Mutations in a minibinder against an Asgard nucleotidyltransferase domain-containing protein

The target, a nucleotidyltransferase domain-containing protein from the Asgard group, is represented by this sequence: MDVPGLPQIRQDLEWLCDLSSIQGVLLFGSYVRGEMTLQSDIDVCVIAPDAETPKEKADLLGRIWKRINADKYDVRLFEELPLHMKMNVIREHEILFCDDVPALFEYFYFYRKLWADQAHKQSLSY

The starting minibinder has 76 residues: DSDSDFFSSEDSDFFMIAVRAAAAGLSDDEILRLLLAAVAAGGDDSSFSDKTLRKMFRQMKPFIRDYLLSQRLEQQ

Folding the sequences together gives this model.
Amino acid sequence: MDVPGLPQIRQDLEWLCDLSSIQGVLLFGSYVRGEMTLQSDIDVCVIAPDAETPKEKADLLGRIWKRINADKYDVRLFEELPLHMKMNVIREHEILFCDDVPALFEYFYFYRKLWADQAHKQSLSY
Amino acid sequence: DSDSDFFSSEDSDFFMIAVRAAAAGLSDDEILRLLLAAVAAGGDDSSFSDKTLRKMFRQMKPFIRDYLLSQRLEQQ
């Protein structure tokens, strides 16, 4: 099976823009690195900081999984990723949809600072 | 005396099924069987395959625990 290009992926996932709690939709992982295999899922990261409670997060994920093709895509909620995974997304991604890219990069900058603080503390642990 | 918004009709049946089953002490496998049975009873919606439900349940597990904990704290 051929790996789809960005236009097909945008067409497959444009319905995510109808969900008002989603502020951004990114690709990450092996697709962005050009390392996909035939068995690989396309990694999709959803940015949704306004889904704050466990029920709100679960409801959002349920709505996504109800419609998304689970044979092609694997969906992750950015806010639930451990920090090192958040940094992988921040460092290497392709933006599929985002209405306010400057706000997205300010949100990412917060995590870049948090990561730098933790890396500094661990280097001084001696 | 104002109307409060109770759960709407789009309340996630799968999440609440899993929450109630977990509170009753069912294992992950038992909960997954309940979710699969609920899909089968709901008709011809093939978008909820076994693979989809397993992916969804895996991501929901920490939210189920946090939801149950928050409910106990609020009711005490």

The site centres on a target helix running from P54 to R67, where A58, L61, G62 and W65 offer a nonpolar surface among charged residues. Beside it lie a loop carrying A70 and D71, a strand from Y73 to L77, and the acidic D41 and E80. The binder approaches mainly through helix 3, with additional contacts from F15 in helix 1 and F48 in a loop. All structures and outcomes here are computational predictions, and none has been measured experimentally.

The first design, M56N+M60F, is predicted to be strongly deleterious relative to the start. Both positions lie in binder helix 3, where M56 rests against target W65 and M60 only grazes target A58. The mutant cannot be placed reliably on the target. A polar asparagine may be a poor partner for the tryptophan ring, but its effect cannot be separated from that of the phenylalanine.

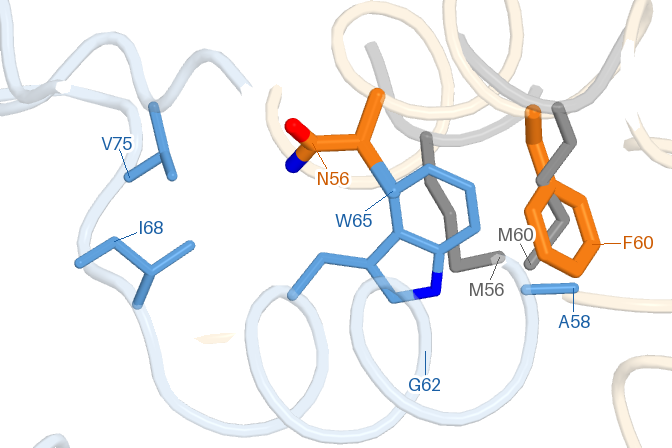
M56N+M60F near target A58, G62 and W65, with old side chains in gray, new ones in orange and target residues in blue. Only one of the repeated predictions is pictured each time, with dashes for its possible hydrogen bonds; the text goes by what most predictions agree on, which may be fewer bonds.

F15Y+Y67I, also made from the start, is predicted to be strongly deleterious. Binder F15 originally contacts target K55 and A58, while Y67 in helix 3 meets the same lysine. Adding a hydroxyl to one ring and replacing the other with a branched chain leaves no dependable binding mode, and either change could be responsible.

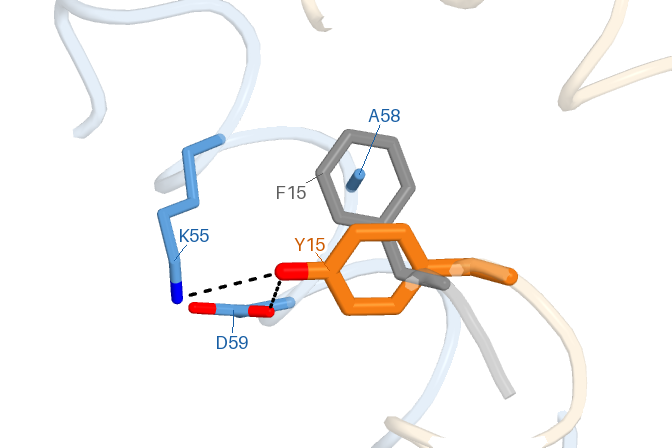
F15Y beside target K55, A58 and D59.

The prediction for R58Q is neutral. Neither arginine nor glutamine makes a steady target contact from this helix 3 position, which probably explains why the charge is dispensable. The starting sequence remains the best design so far.

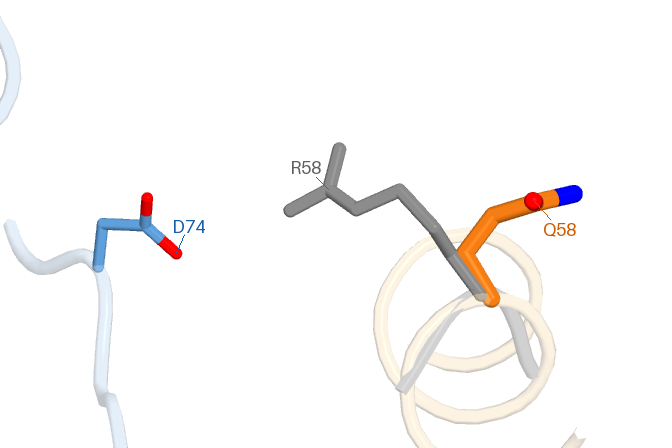
R58Q and target D74.

F15L alone is predicted to be strongly deleterious. With leucine replacing the ring that lies against target K55 and A58, the binder has no well-defined placement. Hydrophobicity is apparently insufficient here, and the reach or flat face of phenylalanine may be needed.

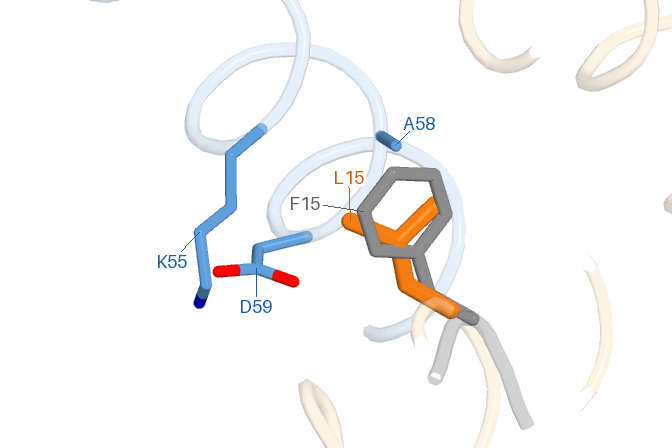
F15L beside target K55, A58 and D59.

K51L+M60W, both in helix 3, is predicted to be strongly beneficial. Binder position 51 trades a salt bridge with target D71 for packing against A70 and D71. At position 60, tryptophan turns a marginal contact with target A58 into packing and a hydrogen bond to its backbone, something the indole NH can offer and methionine cannot. Binder K55 also gains a hydrogen bond to the backbone of target Y73. A closer fit at both places plausibly outweighs the lost charge pair, although neither mutation is tested alone. Both are carried forward.

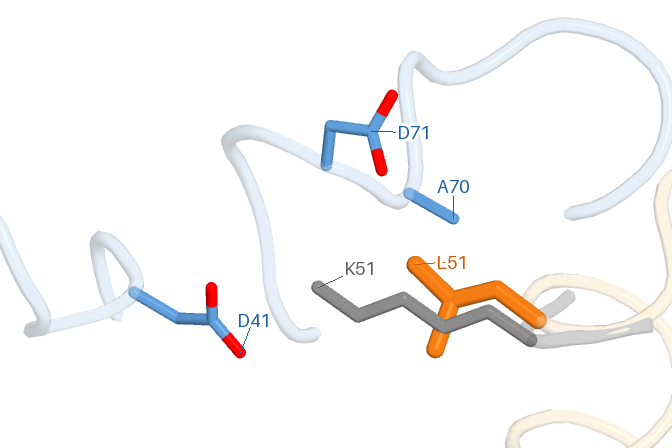
K51L near target D41, A70 and D71.

On this new background, L51F+F63E is predicted to be strongly deleterious. Binder F51 keeps the contact with target A70 but loses D71. In helix 3, F63 had lain among target P54, K57, A58, L61 and E80, whereas glutamate retains packing only with P54 and K57 and puts a negative charge near E80. The bond from binder K55 to target Y73 also disappears. Repulsion and reduced nonpolar contact are likely contributors.

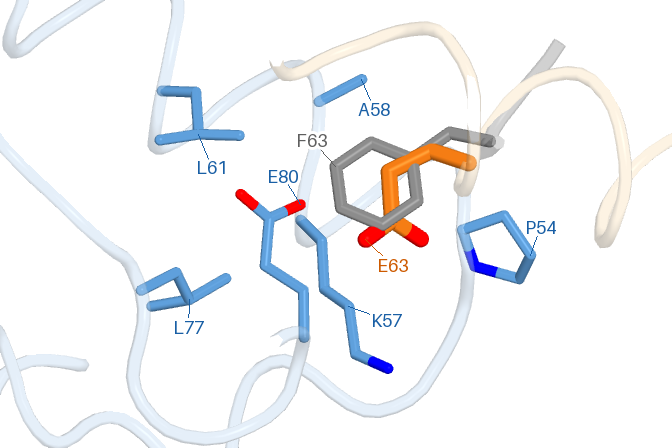
F63E among target P54, K57, A58, L61 and E80.

A large deleterious effect is predicted for F15E+F48M+D66G. The original binder residues touch target K55 and A58 (F15), K66 (F48) and P54 (D66), and without them no convincing complex emerges. The result agrees with the sensitivity seen in F15L, although the lost loop aromatic or a helix-weakening glycine could also contribute.

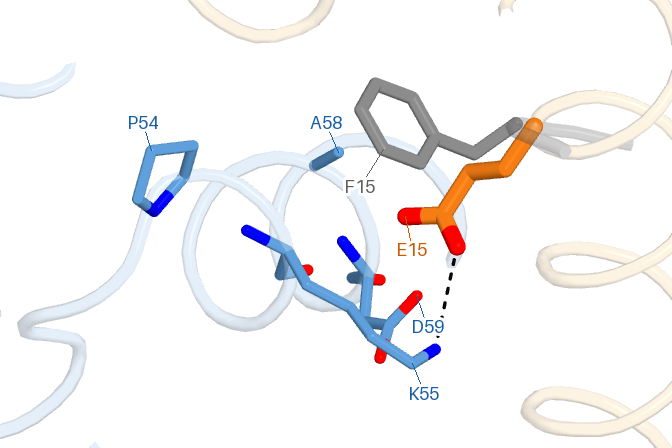
F15E near target P54, K55, A58 and D59.

Q59E is predicted to be strongly deleterious. This helix 3 glutamine lies against target L61 and W65 and hydrogen bonds to W65 and the V75 backbone. Glutamate exchanges all of this for a salt bridge with target R76, while binder R58 pairs with target D74. The new charge pairs apparently do not repay the lost packing and hydrogen bonds, perhaps partly because a carboxylate cannot donate to a backbone carbonyl.

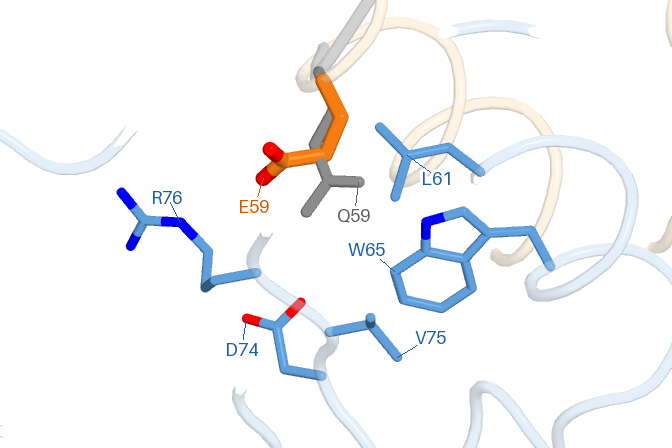
Q59E with target L61, W65, V75 and R76.

F63L is predicted to be beneficial and joins the best design so far. Leucine preserves the contacts with target P54, K57, A58 and E80 and gives up L61. Elsewhere, binder Q59 gains contact with target R76, and binder R58 forms a salt bridge with target D74 while approaching the like-charged R76. The smaller nonpolar side chain may let the helix settle more comfortably, though the contacts do not establish this.

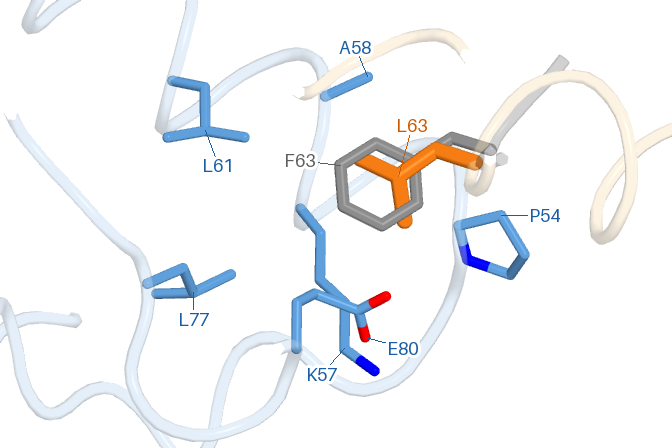
F63L among target P54, K57, A58, L61 and E80.

For K55P+L63F, the prediction is strongly deleterious. Binder K55, in helix 3, forms a salt bridge with target D41, lies along W65 and hydrogen bonds to the backbones of A70 and Y73. The mutant has no reliable docked arrangement. Proline removes the charged group and tends to disrupt helices, which probably compounds the cost of restoring F63.

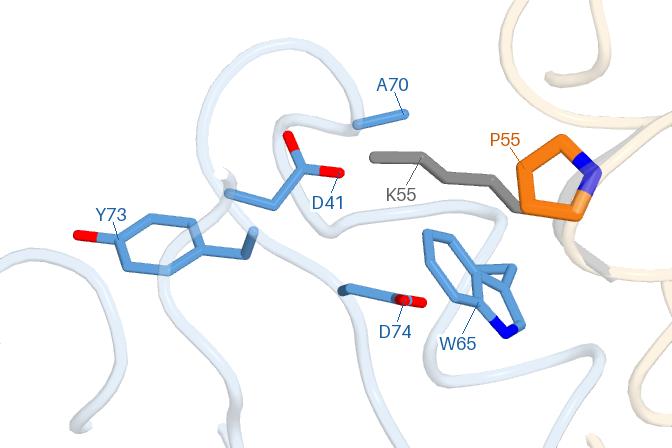
K55P laid onto the earlier design's pose, near target D41, W65, A70 and Y73.

F48Y+T52K+M56L is predicted to be beneficial. In the binder loop, Y48 keeps the contact with target K66, adds G62 and W65, and hydrogen bonds to the G62 backbone. In helix 3, position 52 exchanges contact with target W65 for a hydrogen bond to the K66 backbone, and L56 reaches target L61 and G62 as well as W65. Binder R58 no longer engages target D74 or R76, and binder W60 loses a contact with target L61. Because glycine leaves the target helix exposed, fuller coverage around G62 may explain the gain, but credit belongs to the set. All three mutations are carried forward.

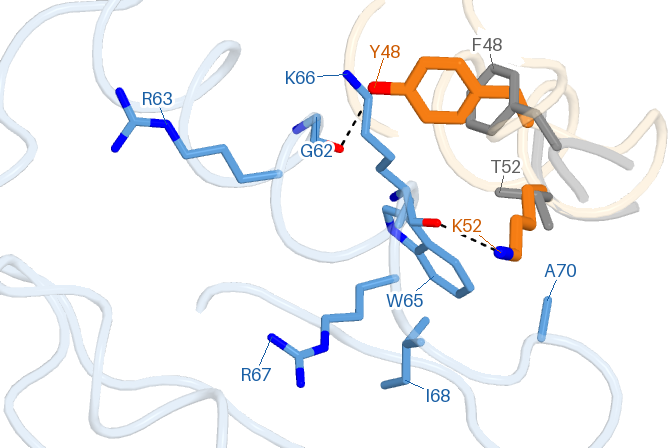
F48Y and T52K near target G62, W65 and K66.

Against this design, K55V+D66I is predicted to be strongly deleterious. Valine cannot reproduce the bonds from binder K55 to target D41 and the A70 backbone. Isoleucine replaces a helix 3 aspartate that touches target P54 and sits near the like-charged E80. Any relief of that repulsion seems insufficient, since the binder's placement becomes uncertain. Both new residues are also beta-branched, which may strain the helix.

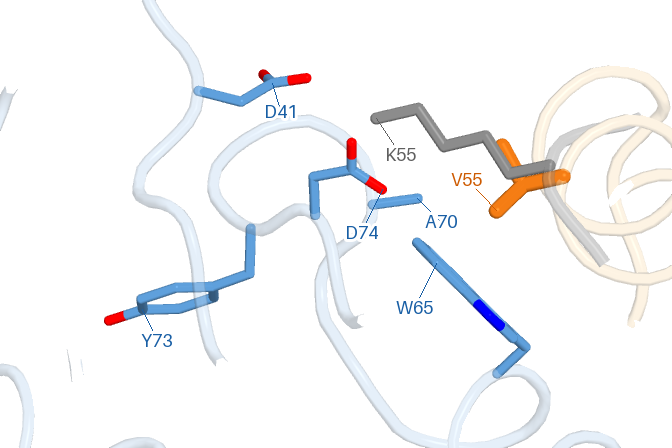
K55V laid onto the earlier design's pose, near target D41, W65 and A70.

L63Y is predicted to be deleterious. Tyrosine keeps the leucine's partners and adds target L61, while binder K52 gains contacts with target W65 and A70. However, binder Y48 loses its packing with target G62, binder L51 loses target D71, and binder K55 loses its bond to the target A70 backbone. As with phenylalanine, a ring large enough to reach L61 may shift the rest of the interface unfavorably.

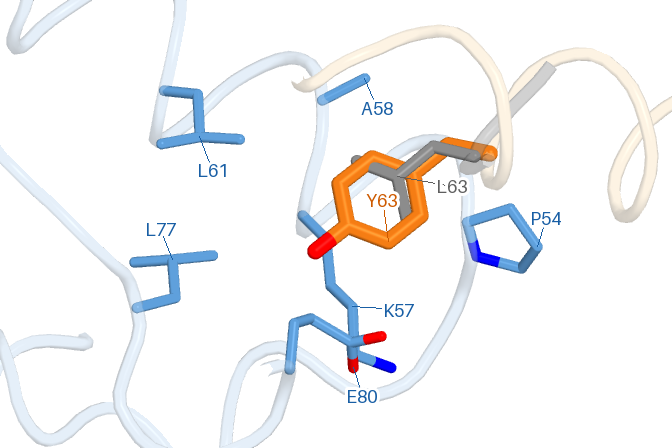
L63Y among target P54, K57, A58, L61 and E80.

S47A, in the binder loop, is predicted to be neutral and is not retained. Serine and alanine both touch target K66, suggesting that the hydroxyl adds little.

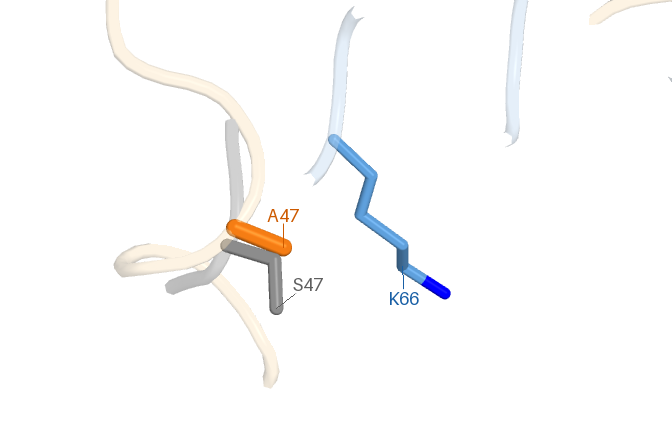
S47A beside target K66.

Combining L56F+L63Y is predicted to be strongly deleterious. The two leucines fit against the target helix, L56 at L61, G62 and W65, and L63 around P54, K57 and A58. With rings at both positions, no trustworthy complex is obtained. The penalty exceeds that of L63Y alone, suggesting that phenylalanine at 56 adds crowding.

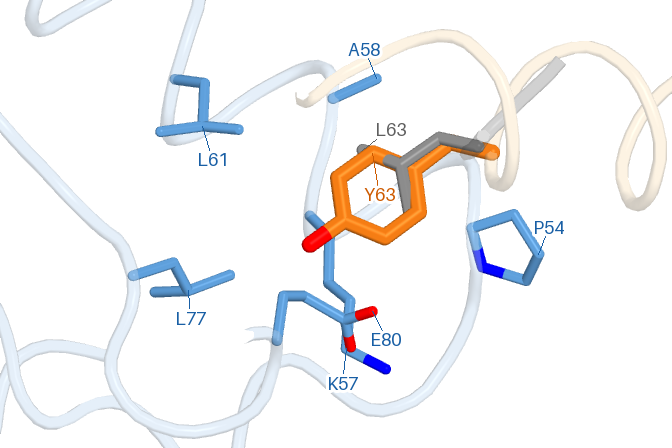
L63Y near target P54, K57, A58 and E80.

S47E+K55E is predicted to have a strongly deleterious effect. Binder position 47 borders target K66, where an acid could be compatible, but reversing the charge of binder K55 would set a carboxylate against its former partner, target D41. That repulsion is a plausible cause, although the mutant gives no reliable structure in which to check it.

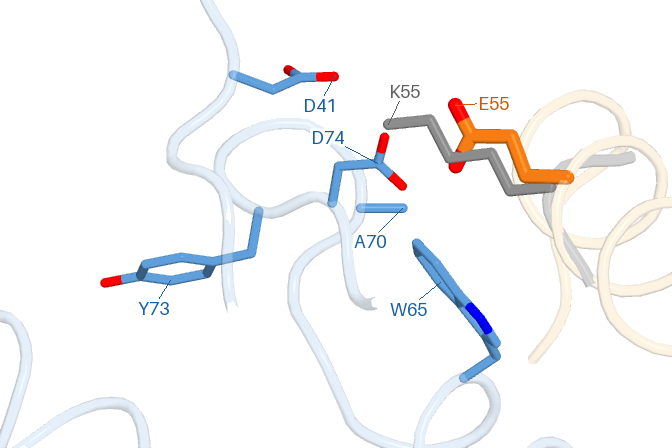
K55E laid onto the earlier design's pose, near target D41, W65 and D74.

S47L+K55R+L63F is predicted to be strongly deleterious, and the binding mode is unresolved. Arginine preserves the charge at binder position 55, but its broad guanidinium group may not fit where lysine reaches target D41 and A70. The design also puts a bulkier residue beside target K66 and restores the less favored F63, so it does not show that arginine alone is at fault.

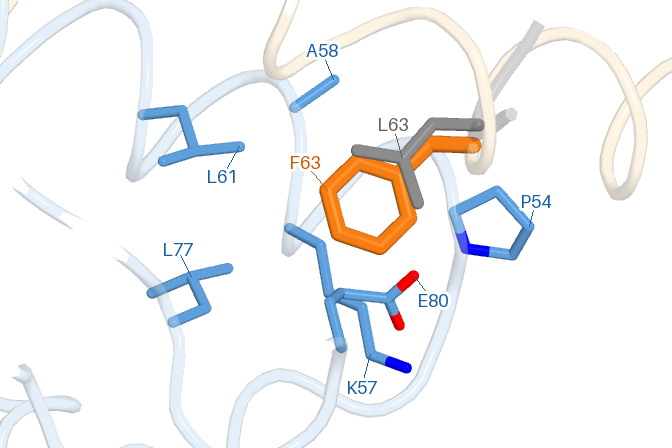
L63F laid onto the earlier design's pose, among target P54, K57, A58 and E80.

The predicted effect of K52L+K55M is strongly deleterious. Both new side chains lie against target W65, but the salt bridge to target D41 and the hydrogen bonds to the K66 and A70 backbones are gone. Binder Y48 also loses packing with target G62 and W65, as does binder L51 with target D71. Nonpolar contact with the tryptophan seems a poor substitute for the lysines' polar anchoring.

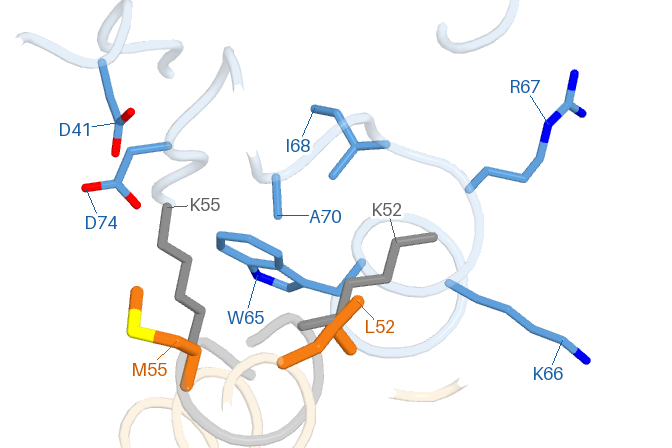
K52L+K55M near target D41, W65, K66 and A70.

Q59Y+D66N is predicted to be neutral and is not retained. Binder Y59 gives up target L61 and the V75 backbone bond, but lies against W65, D74 and R76 and hydrogen bonds to D74. Binder N66 still touches target P54 without placing a like charge near E80, and binder W60 regains target L61. These gains and losses may roughly cancel.

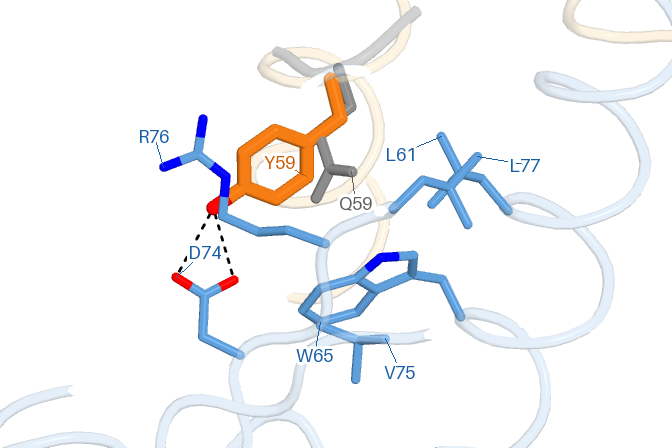
Q59Y with target L61, W65, D74, V75 and R76.

The best design overall carries F48Y+K51L+T52K+M56L+M60W+F63L. Together these mutations are predicted to be strongly beneficial relative to the start, and the interface is modelled with confidence.

Its sequence is: DSDSDFFSSEDSDFFMIAVRAAAAGLSDDEILRLLLAAVAAGGDDSSYSDLKLRKLFRQWKPLIRDYLLSQRLEQQ

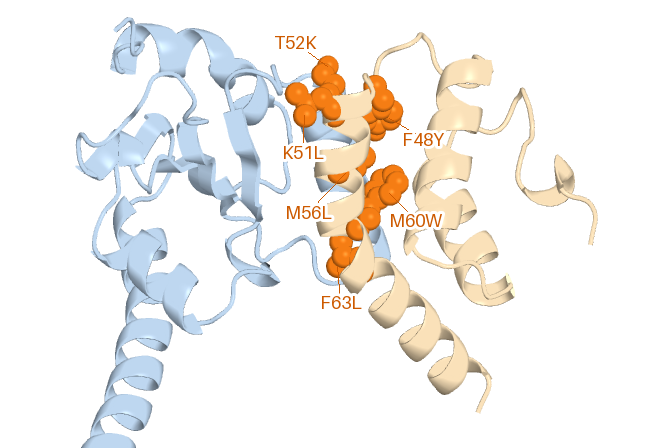
The whole final complex, with the target in pale blue, the binder in pale orange and side chains that differ from the start as orange spheres.

The predictions favor a binder that covers the nonpolar face of the target helix with side chains of matched size. Phenylalanine suits binder position 15, against target K55 and A58, while leucine is preferred to an aromatic ring at 63. Binder Y48, L51, K52, L56 and W60 are supported as parts of combinations. Among them, the leucines supply compact packing, and Y48, K52 and W60 hydrogen bond to the target backbone at G62, K66 and A58, respectively.

Beside that surface, the predictions favor polar anchors: lysine at binder position 55 to reach target D41 and the A70 backbone, and an uncharged hydrogen bond donor at 59 facing the target strand, either glutamine or, alongside D66N, tyrosine. Binder positions 47 and 58 tolerate the mild changes tested singly. The changes to avoid are replacing binder F15, placing an acid at 59 and enlarging L63. On the evidence of combined mutations, so are replacing binder K55, placing an acid at 63, and making position 56 polar or aromatic.